A lone tyrosine, set in a strand, marks the site on this target, an archease domain-containing protein from Nitrososphaeria. The site also takes in a helix that mixes charged and hydrophobic side chains.

Target sequence: MFLDSVEYLDHMTDAYLRIRGQTMNEAFEYSAMGLVNIMYDIENIEKKQQIPIFAEGDELENLLFDWLDKILLMMLIDKVIFSKFKIEITFDESSNRYLLTGYGEGELVDISKHELKVEIKGITYHEMKILNYKDTNETIIEYIVDL

Starting antibody Fv: VH: EVQLVQSGPELKKPGASVKVSCKASGYTFKGDVINWVRQAPGQGLEWMGWIFPETGSPTYADDFKGRFVFSLDTSVSTAYLQISSLKAEDTAVYYCERQNPRANWGQGTLVTVSS VL: DIQVTQSPSSLSASVGDRVTITCITSTDMRYRINWYQQKPGKVPKLLISGNNKLQPGVPSRFSGSGSGTDFTLTISSLQPEDVATYYCLQDVFLYRTFGQGTKVEIK

Predicted complex (target, then binder):
Amino acid sequence: MFLDSVEYLDHMTDAYLRIRGQTMNEAFEYSAMGLVNIMYDIENIEKKQQIPIFAEGDELENLLFDWLDKILLMMLIDKVIFSKFKIEITFDESSNRYLLTGYGEGELVDISKHELKVEIKGITYHEMKILNYKDTNETIIEYIVDL
Amino acid sequence: EVQLVQSGPELKKPGASVKVSCKASGYTFKGDVINWVRQAPGQGLEWMGWIFPETGSPTYADDFKGRFVFSLDTSVSTAYLQISSLKAEDTAVYYCERQNPRANWGQGTLVTVSS
Amino acid sequence: DIQVTQSPSSLSASVGDRVTITCITSTDMRYRINWYQQKPGKVPKLLISGNNKLQPGVPSRFSGSGSGTDFTLTISSLQPEDVATYYCLQDVFLYRTFGQGTKVEIK
């Protein structure tokens, strides 16, 4: 299901992802799974622990950036990698921001088990898109990461 | 309305144990971490660690590995901090805290350790 | 562990003054610094999350800026009710680290 929902598009020195989800929540979940799979083989990541994750943004693109950047920092700094996510996106009227709450399932990097494929330098806003198609119940996310 | 209500102040002698409770209401308890934060008299805030109710797994800051134990009772939405072999330097206010989406702090529990 | 260093440790300023407090981290945090206020005898209160996201009900005279390893909390016009100790917090999932705090007083 994940592998059918994420495309890695040809983009010279960067990675370009296109995500298809049946809901906004699913599209965000798959966007993070796609990110992890750039750095590590996601099929080698066991669901040993559930790690809470929170993100927020003024607009959905800012939320997506905050979400993906947080996952990236957790991989780079905390050395935690994920094979699955379960999240909920809501709009908070009191702060006028989108909120993402939920968790990732994964484990600590073990260098004998998890080989780094390529290191991601950062998430970019360049070409970032979130498109909702209500008539087909489909959300498309596109984003670029610097390698 | 999110509330974190802590147990009352404790006066203990060195060598005793104490268990501080933090009862949560107004949100899905299993969905977010509970942090524990210490503040000794006249001192700053010190993060002790957190516990994730979904798994019951604690994470401790280095200085709090040993005598400090986090636990849960999810049936009553309550987190606990247990401190064993109390020392005078354990005298502090202990806070529980839920950080997201908005920080909610318990009122603090003063633990005083004196002979 | 990520080191978080606040400066100054204390300051004294007049009502209406611009006050700045700095927070320096040992690792690039992007924008992942929170600022807390603790008034005397009170529990801490979150003022700013994600470096510059003002929490509901927080006066607009408070702002956060910076990125990477250097972060600043600014009070544009100090008011008497702003007497407090201010803490920065680095908020990377597995570990959190408070700065030592900055005590702000009125002259």

Binder residues are labelled HC (heavy chain) or LC (light chain), and unlabelled residues are the target's. Numbering runs sequentially along each chain. All complexes are modelled, and all binding outcomes are predictions rather than measurements. Each variant is built on the baseline, the best design so far.

Would you keep the variant with LC R32->D and LC F93->M, or drop it?

Result: Drop it; predicted binding suffers. In CDR-L1, LC R32 forms salt bridges with D66 and D69, whereas aspartate makes no lasting contact. LC M93 gains packing on K70 and M74. Placing an acid near two target acids is the likelier problem, though neither mutation is tested alone.

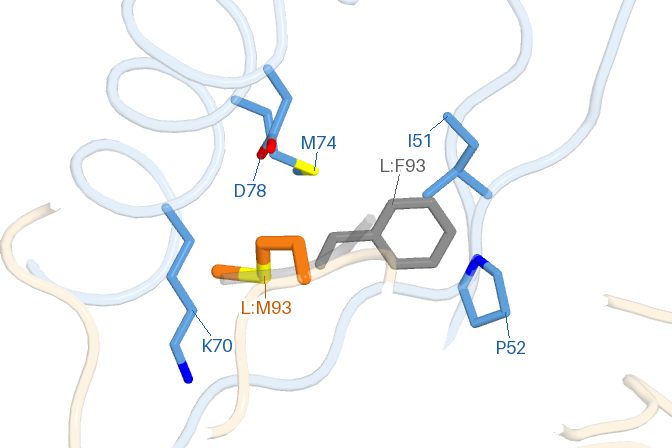
LC F93->M near K70, M74 and D78, with the old side chain gray, the new one orange and target residues blue. Here and below, any dashes link polar atoms that lie close in one sampled model; the discussion ignores those that don't recur across predictions.

I'm considering ordering the variant with HC F52->I and LC Y31->K. Is it predicted to bind better or worse than the baseline?

Result: Worse. In CDR-H2, isoleucine still rests on Q50 and P52 but loses the phenylalanine's contact with Y103, which may matter. LC Y31 only grazes D66 and D69, and the lysine replacing it engages neither.

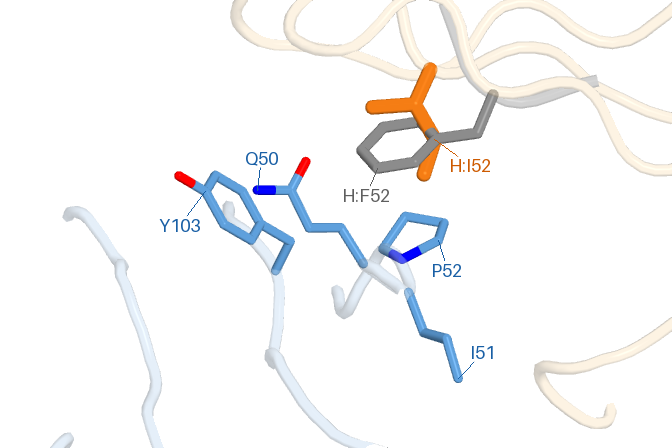
HC F52->I with Q50, P52 and Y103.

Is predicted binding better after HC V33->A, or not?

Result: Better, yes, and this becomes the baseline. Valine and alanine both sit against P52 from CDR-H1, while HC P101 loses its contact with L99. The contacts don't explain the gain; perhaps a smaller side chain fits more easily against the proline ring.

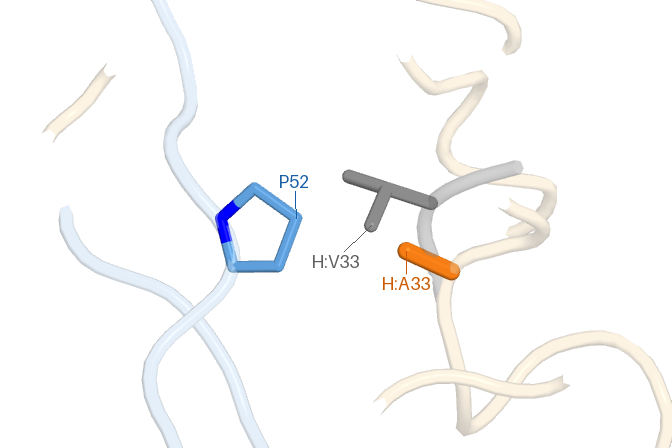
HC V33->A beside P52.

Would you let me know whether HC R102->N with LC L94->I is predicted to improve on the baseline?

Result: No, a step backward. HC R102, in CDR-H3, lies against L99, and the shorter asparagine loses that contact. In CDR-L3, isoleucine preserves the contacts with I51 and D78 and adds V80, but LC Y31 and LC R32 lose hydrogen bonds to D66. Either mutation could be responsible.

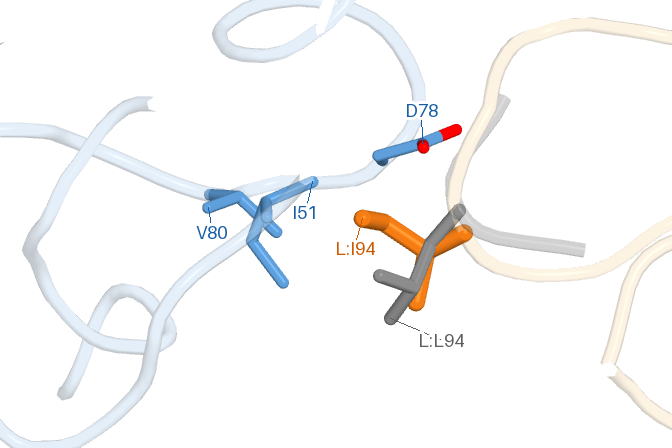
LC L94->I with I51, D78 and V80.

So if I introduce HC G31->L and HC F52->L, does predicted binding go down?

Result: No, it goes up, and both mutations carry forward. Where glycine offers no stable contact, HC L31 packs against E88, G102 and Y103. HC L52 gives up P52 but holds Y103, and HC E54 now meets K86. Covering more of the strands plausibly helps, although the credit belongs to the pair.

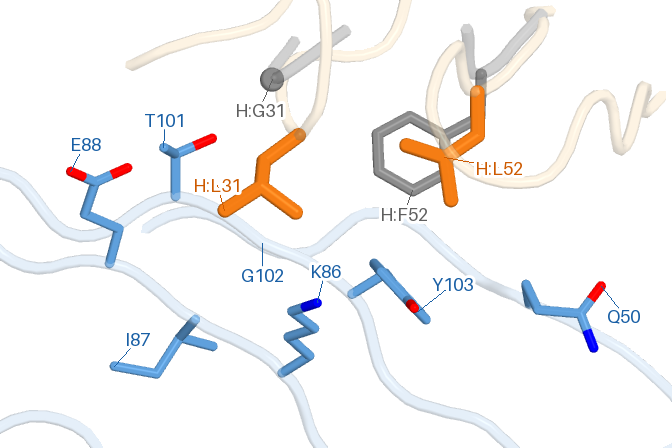
HC G31->L and HC F52->L with K86, E88, G102 and Y103.

If LC Y31->A and LC F93->W were adopted, would they be worth keeping?

Result: No, predicted binding declines. Alanine loses the packing and hydrogen bond that LC Y31 makes with D66 in this baseline. The bulkier tryptophan trades M74 for L73 and I77 while retaining D78. These contacts don't reveal which change is costly.

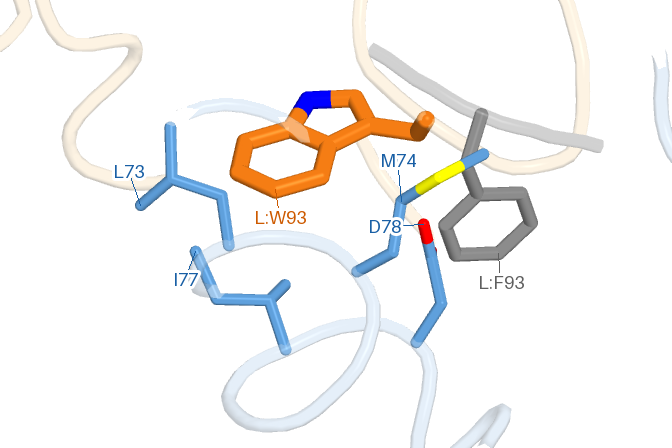
LC F93->W with L73, M74, I77 and D78.

Would you keep or drop the variant with HC N100->D and LC Y31->P?

Result: Keep it; predicted binding improves, and both mutations join the baseline. HC position 100 only brushes F54 before and after, and proline gives up the tyrosine's contacts with D66. Elsewhere, LC M29 gains L73, HC L52 reaches P52, and HC S57 hydrogen-bonds to the Q50 backbone, though some other contacts lapse. The benefit may be indirect, perhaps through proline shaping CDR-L1.

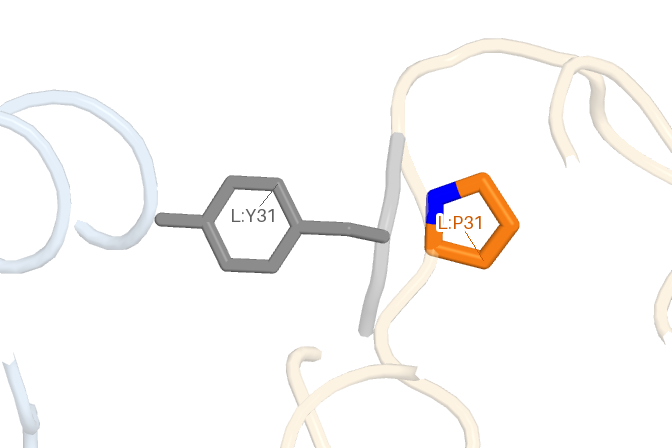
LC Y31->P, with the old binder laid onto the new pose and no target residue near enough to draw.

Suppose I order the variant with HC D100->N and LC R30->Y. Should I expect better or worse binding than the baseline?

Result: Worse; predicted binding drops. LC R30 lies along L73 and forms a salt bridge with D69, while tyrosine merely skims L73. The restored HC N100 packs against F54. Losing the charge pair is a plausible cause, but the reversion may contribute.

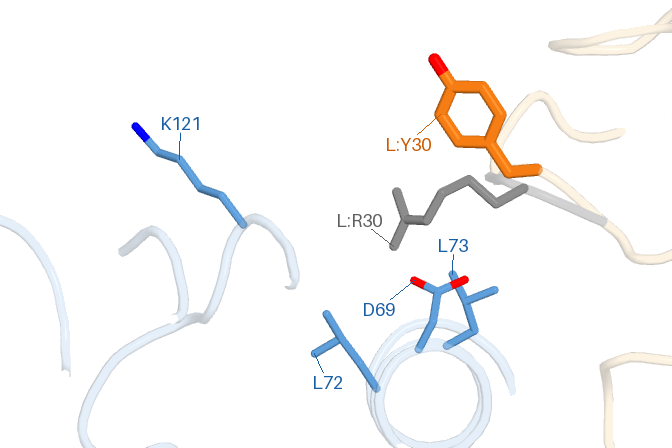
LC R30->Y with D69, L72, L73 and K121.

After HC D100->E and LC F93->V, is modelled binding better?

Result: No, it's worse. The longer glutamate reaches F54. Valine keeps I77 and D78 but lacks the phenylalanine's contact with L73, and neighboring LC V92 leaves K70. Thinner packing on the helix, or a charge pressed against F54, could account for the decline.

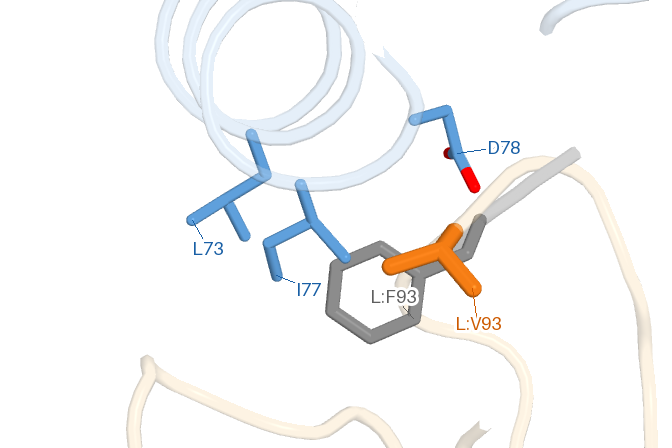
LC F93->V with L73, I77 and D78.

Could you tell me whether HC E54->L with LC V92->D is a predicted improvement on the baseline?

Result: No, a large step backward. In the baseline, HC E54 forms a salt bridge with K86 and a hydrogen bond with Y103, and LC V92 rests on K70. The variant cannot be placed reliably on the target, so its contacts are unknown. Leucine's side chain can make neither polar interaction, and aspartate may be costly to bury, so both mutations are suspects.

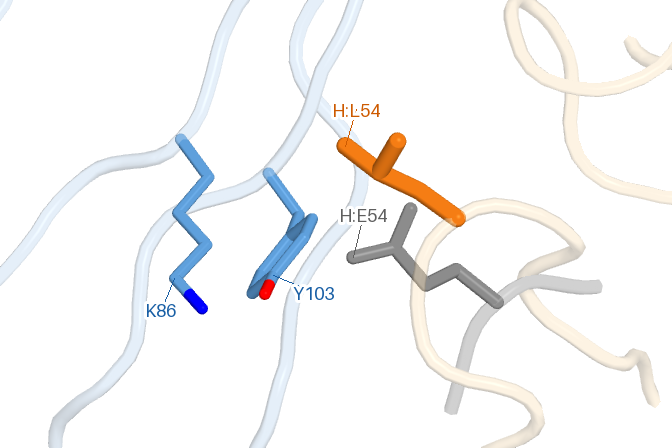
HC E54->L with K86 and Y103.

If I introduce HC D32->G and HC L52->P, does computed binding go down?

Result: Yes, it drops. HC position 32 hardly meets T101 in either form. The new proline touches Q50 in place of the target's P52 and Y103, and HC K30 loses its salt bridge with E88. Losing Y103 echoes the earlier isoleucine variant, though glycine and proline could also alter the loops' shapes.

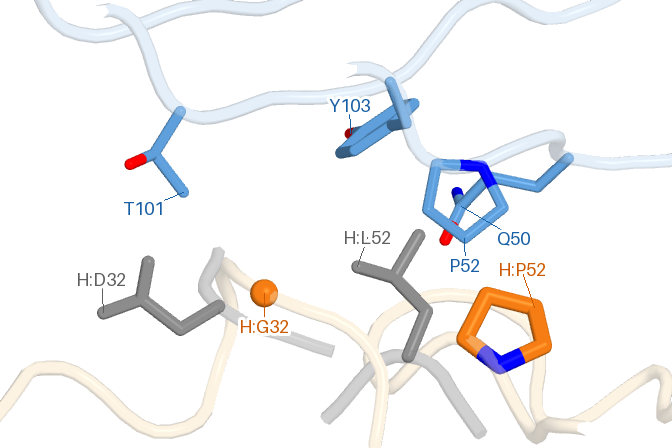
HC L52->P and HC D32->G with the target's Q50, P52, T101 and Y103.

Would HC L31->H and LC P56->K be worth keeping for binding purposes?

Result: No, predicted binding declines with them. Histidine offers a hydrogen bond to E88 but loses leucine's packing across I87, E88, G102 and Y103. In CDR-L2, LC P56 sits against S94 and S95, whereas lysine only grazes S94. The new hydrogen bond apparently cannot offset the combined losses.

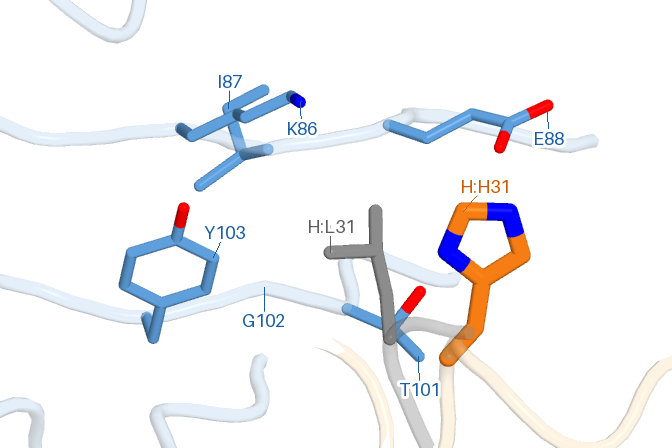
HC L31->H with I87, E88, G102 and Y103.

Would you keep the LC F93->Y variant or drop it?

Result: Either way; predicted binding is about the same, so the baseline stays. Tyrosine keeps a ring against L73 and I77 but loses D78, while LC M29 picks up L76. The added hydroxyl seems tolerated without bringing a benefit.

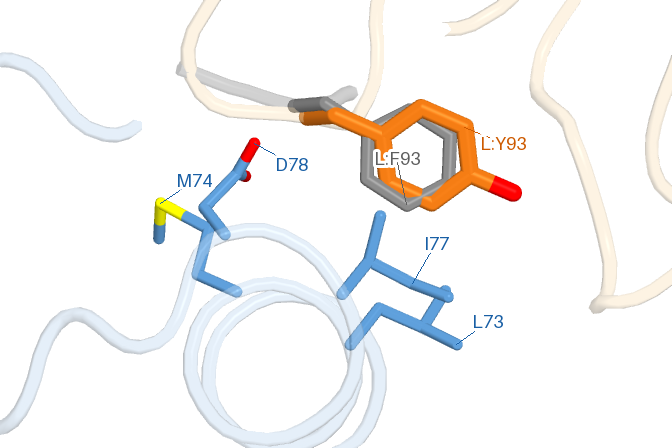
LC F93->Y with L73, M74, I77 and D78.

I'm weighing the variant with LC R30->F and LC D91->E. Is it expected to bind better or worse than the baseline?

Result: Far worse; predicted binding drops sharply. Phenylalanine loses the arginine's hold on D69 and L73, and glutamate loses the aspartate's packing on F54. The HC K30 salt bridge to E88 and the HC E54 hydrogen bond to Y103 also vanish. Both aromatic replacements of LC R30 accompany declines, suggesting that its charge matters, though neither is tested alone.

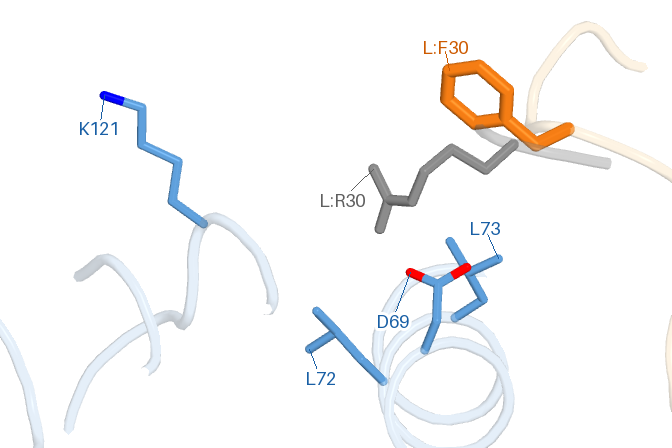
LC R30->F with D69, L72, L73 and K121.

The best design overall carries HC G31->L, HC V33->A, HC F52->L, HC N100->D and LC Y31->P. It is predicted to bind far better than the start, and its interface is modelled with confidence.

Final design: VH: EVQLVQSGPELKKPGASVKVSCKASGYTFKLDAINWVRQAPGQGLEWMGWILPETGSPTYADDFKGRFVFSLDTSVSTAYLQISSLKAEDTAVYYCERQDPRANWGQGTLVTVSS VL: DIQVTQSPSSLSASVGDRVTITCITSTDMRPRINWYQQKPGKVPKLLISGNNKLQPGVPSRFSGSGSGTDFTLTISSLQPEDVATYYCLQDVFLYRTFGQGTKVEIK

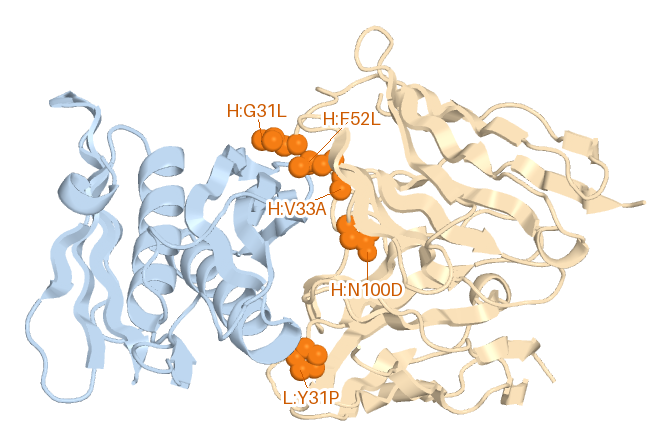
The whole final complex, with the target pale blue, the binder pale orange and side chains that differ from the start as orange spheres.

On the target's strands, the predictions favor hydrophobic packing bordered by polar contacts: leucines at HC 31 and HC 52 against Y103, a small alanine at HC 33 against P52, and HC E54 and HC K30 paired with K86 and E88. The long HC R102 reaches L99, LC D91 meets F54, and LC P56 covers the loop at S94 and S95. Only the alanine's benefit is isolated; the other preferences are inferred from contacts and paired mutations.

On the helix, the predictions favor arginines at LC 30 and LC 32 facing the acidic patch of D66 and D69, valine at LC 92 against K70, phenylalanine or tyrosine at LC 93 over L73 and I77, and leucine at LC 94 by D78. LC P31 and HC D100 are favored together despite little direct contact. The changes to avoid, by these predictions, are replacing the salt-bridging side chains with hydrophobic or oppositely charged ones and giving up the packing around Y103.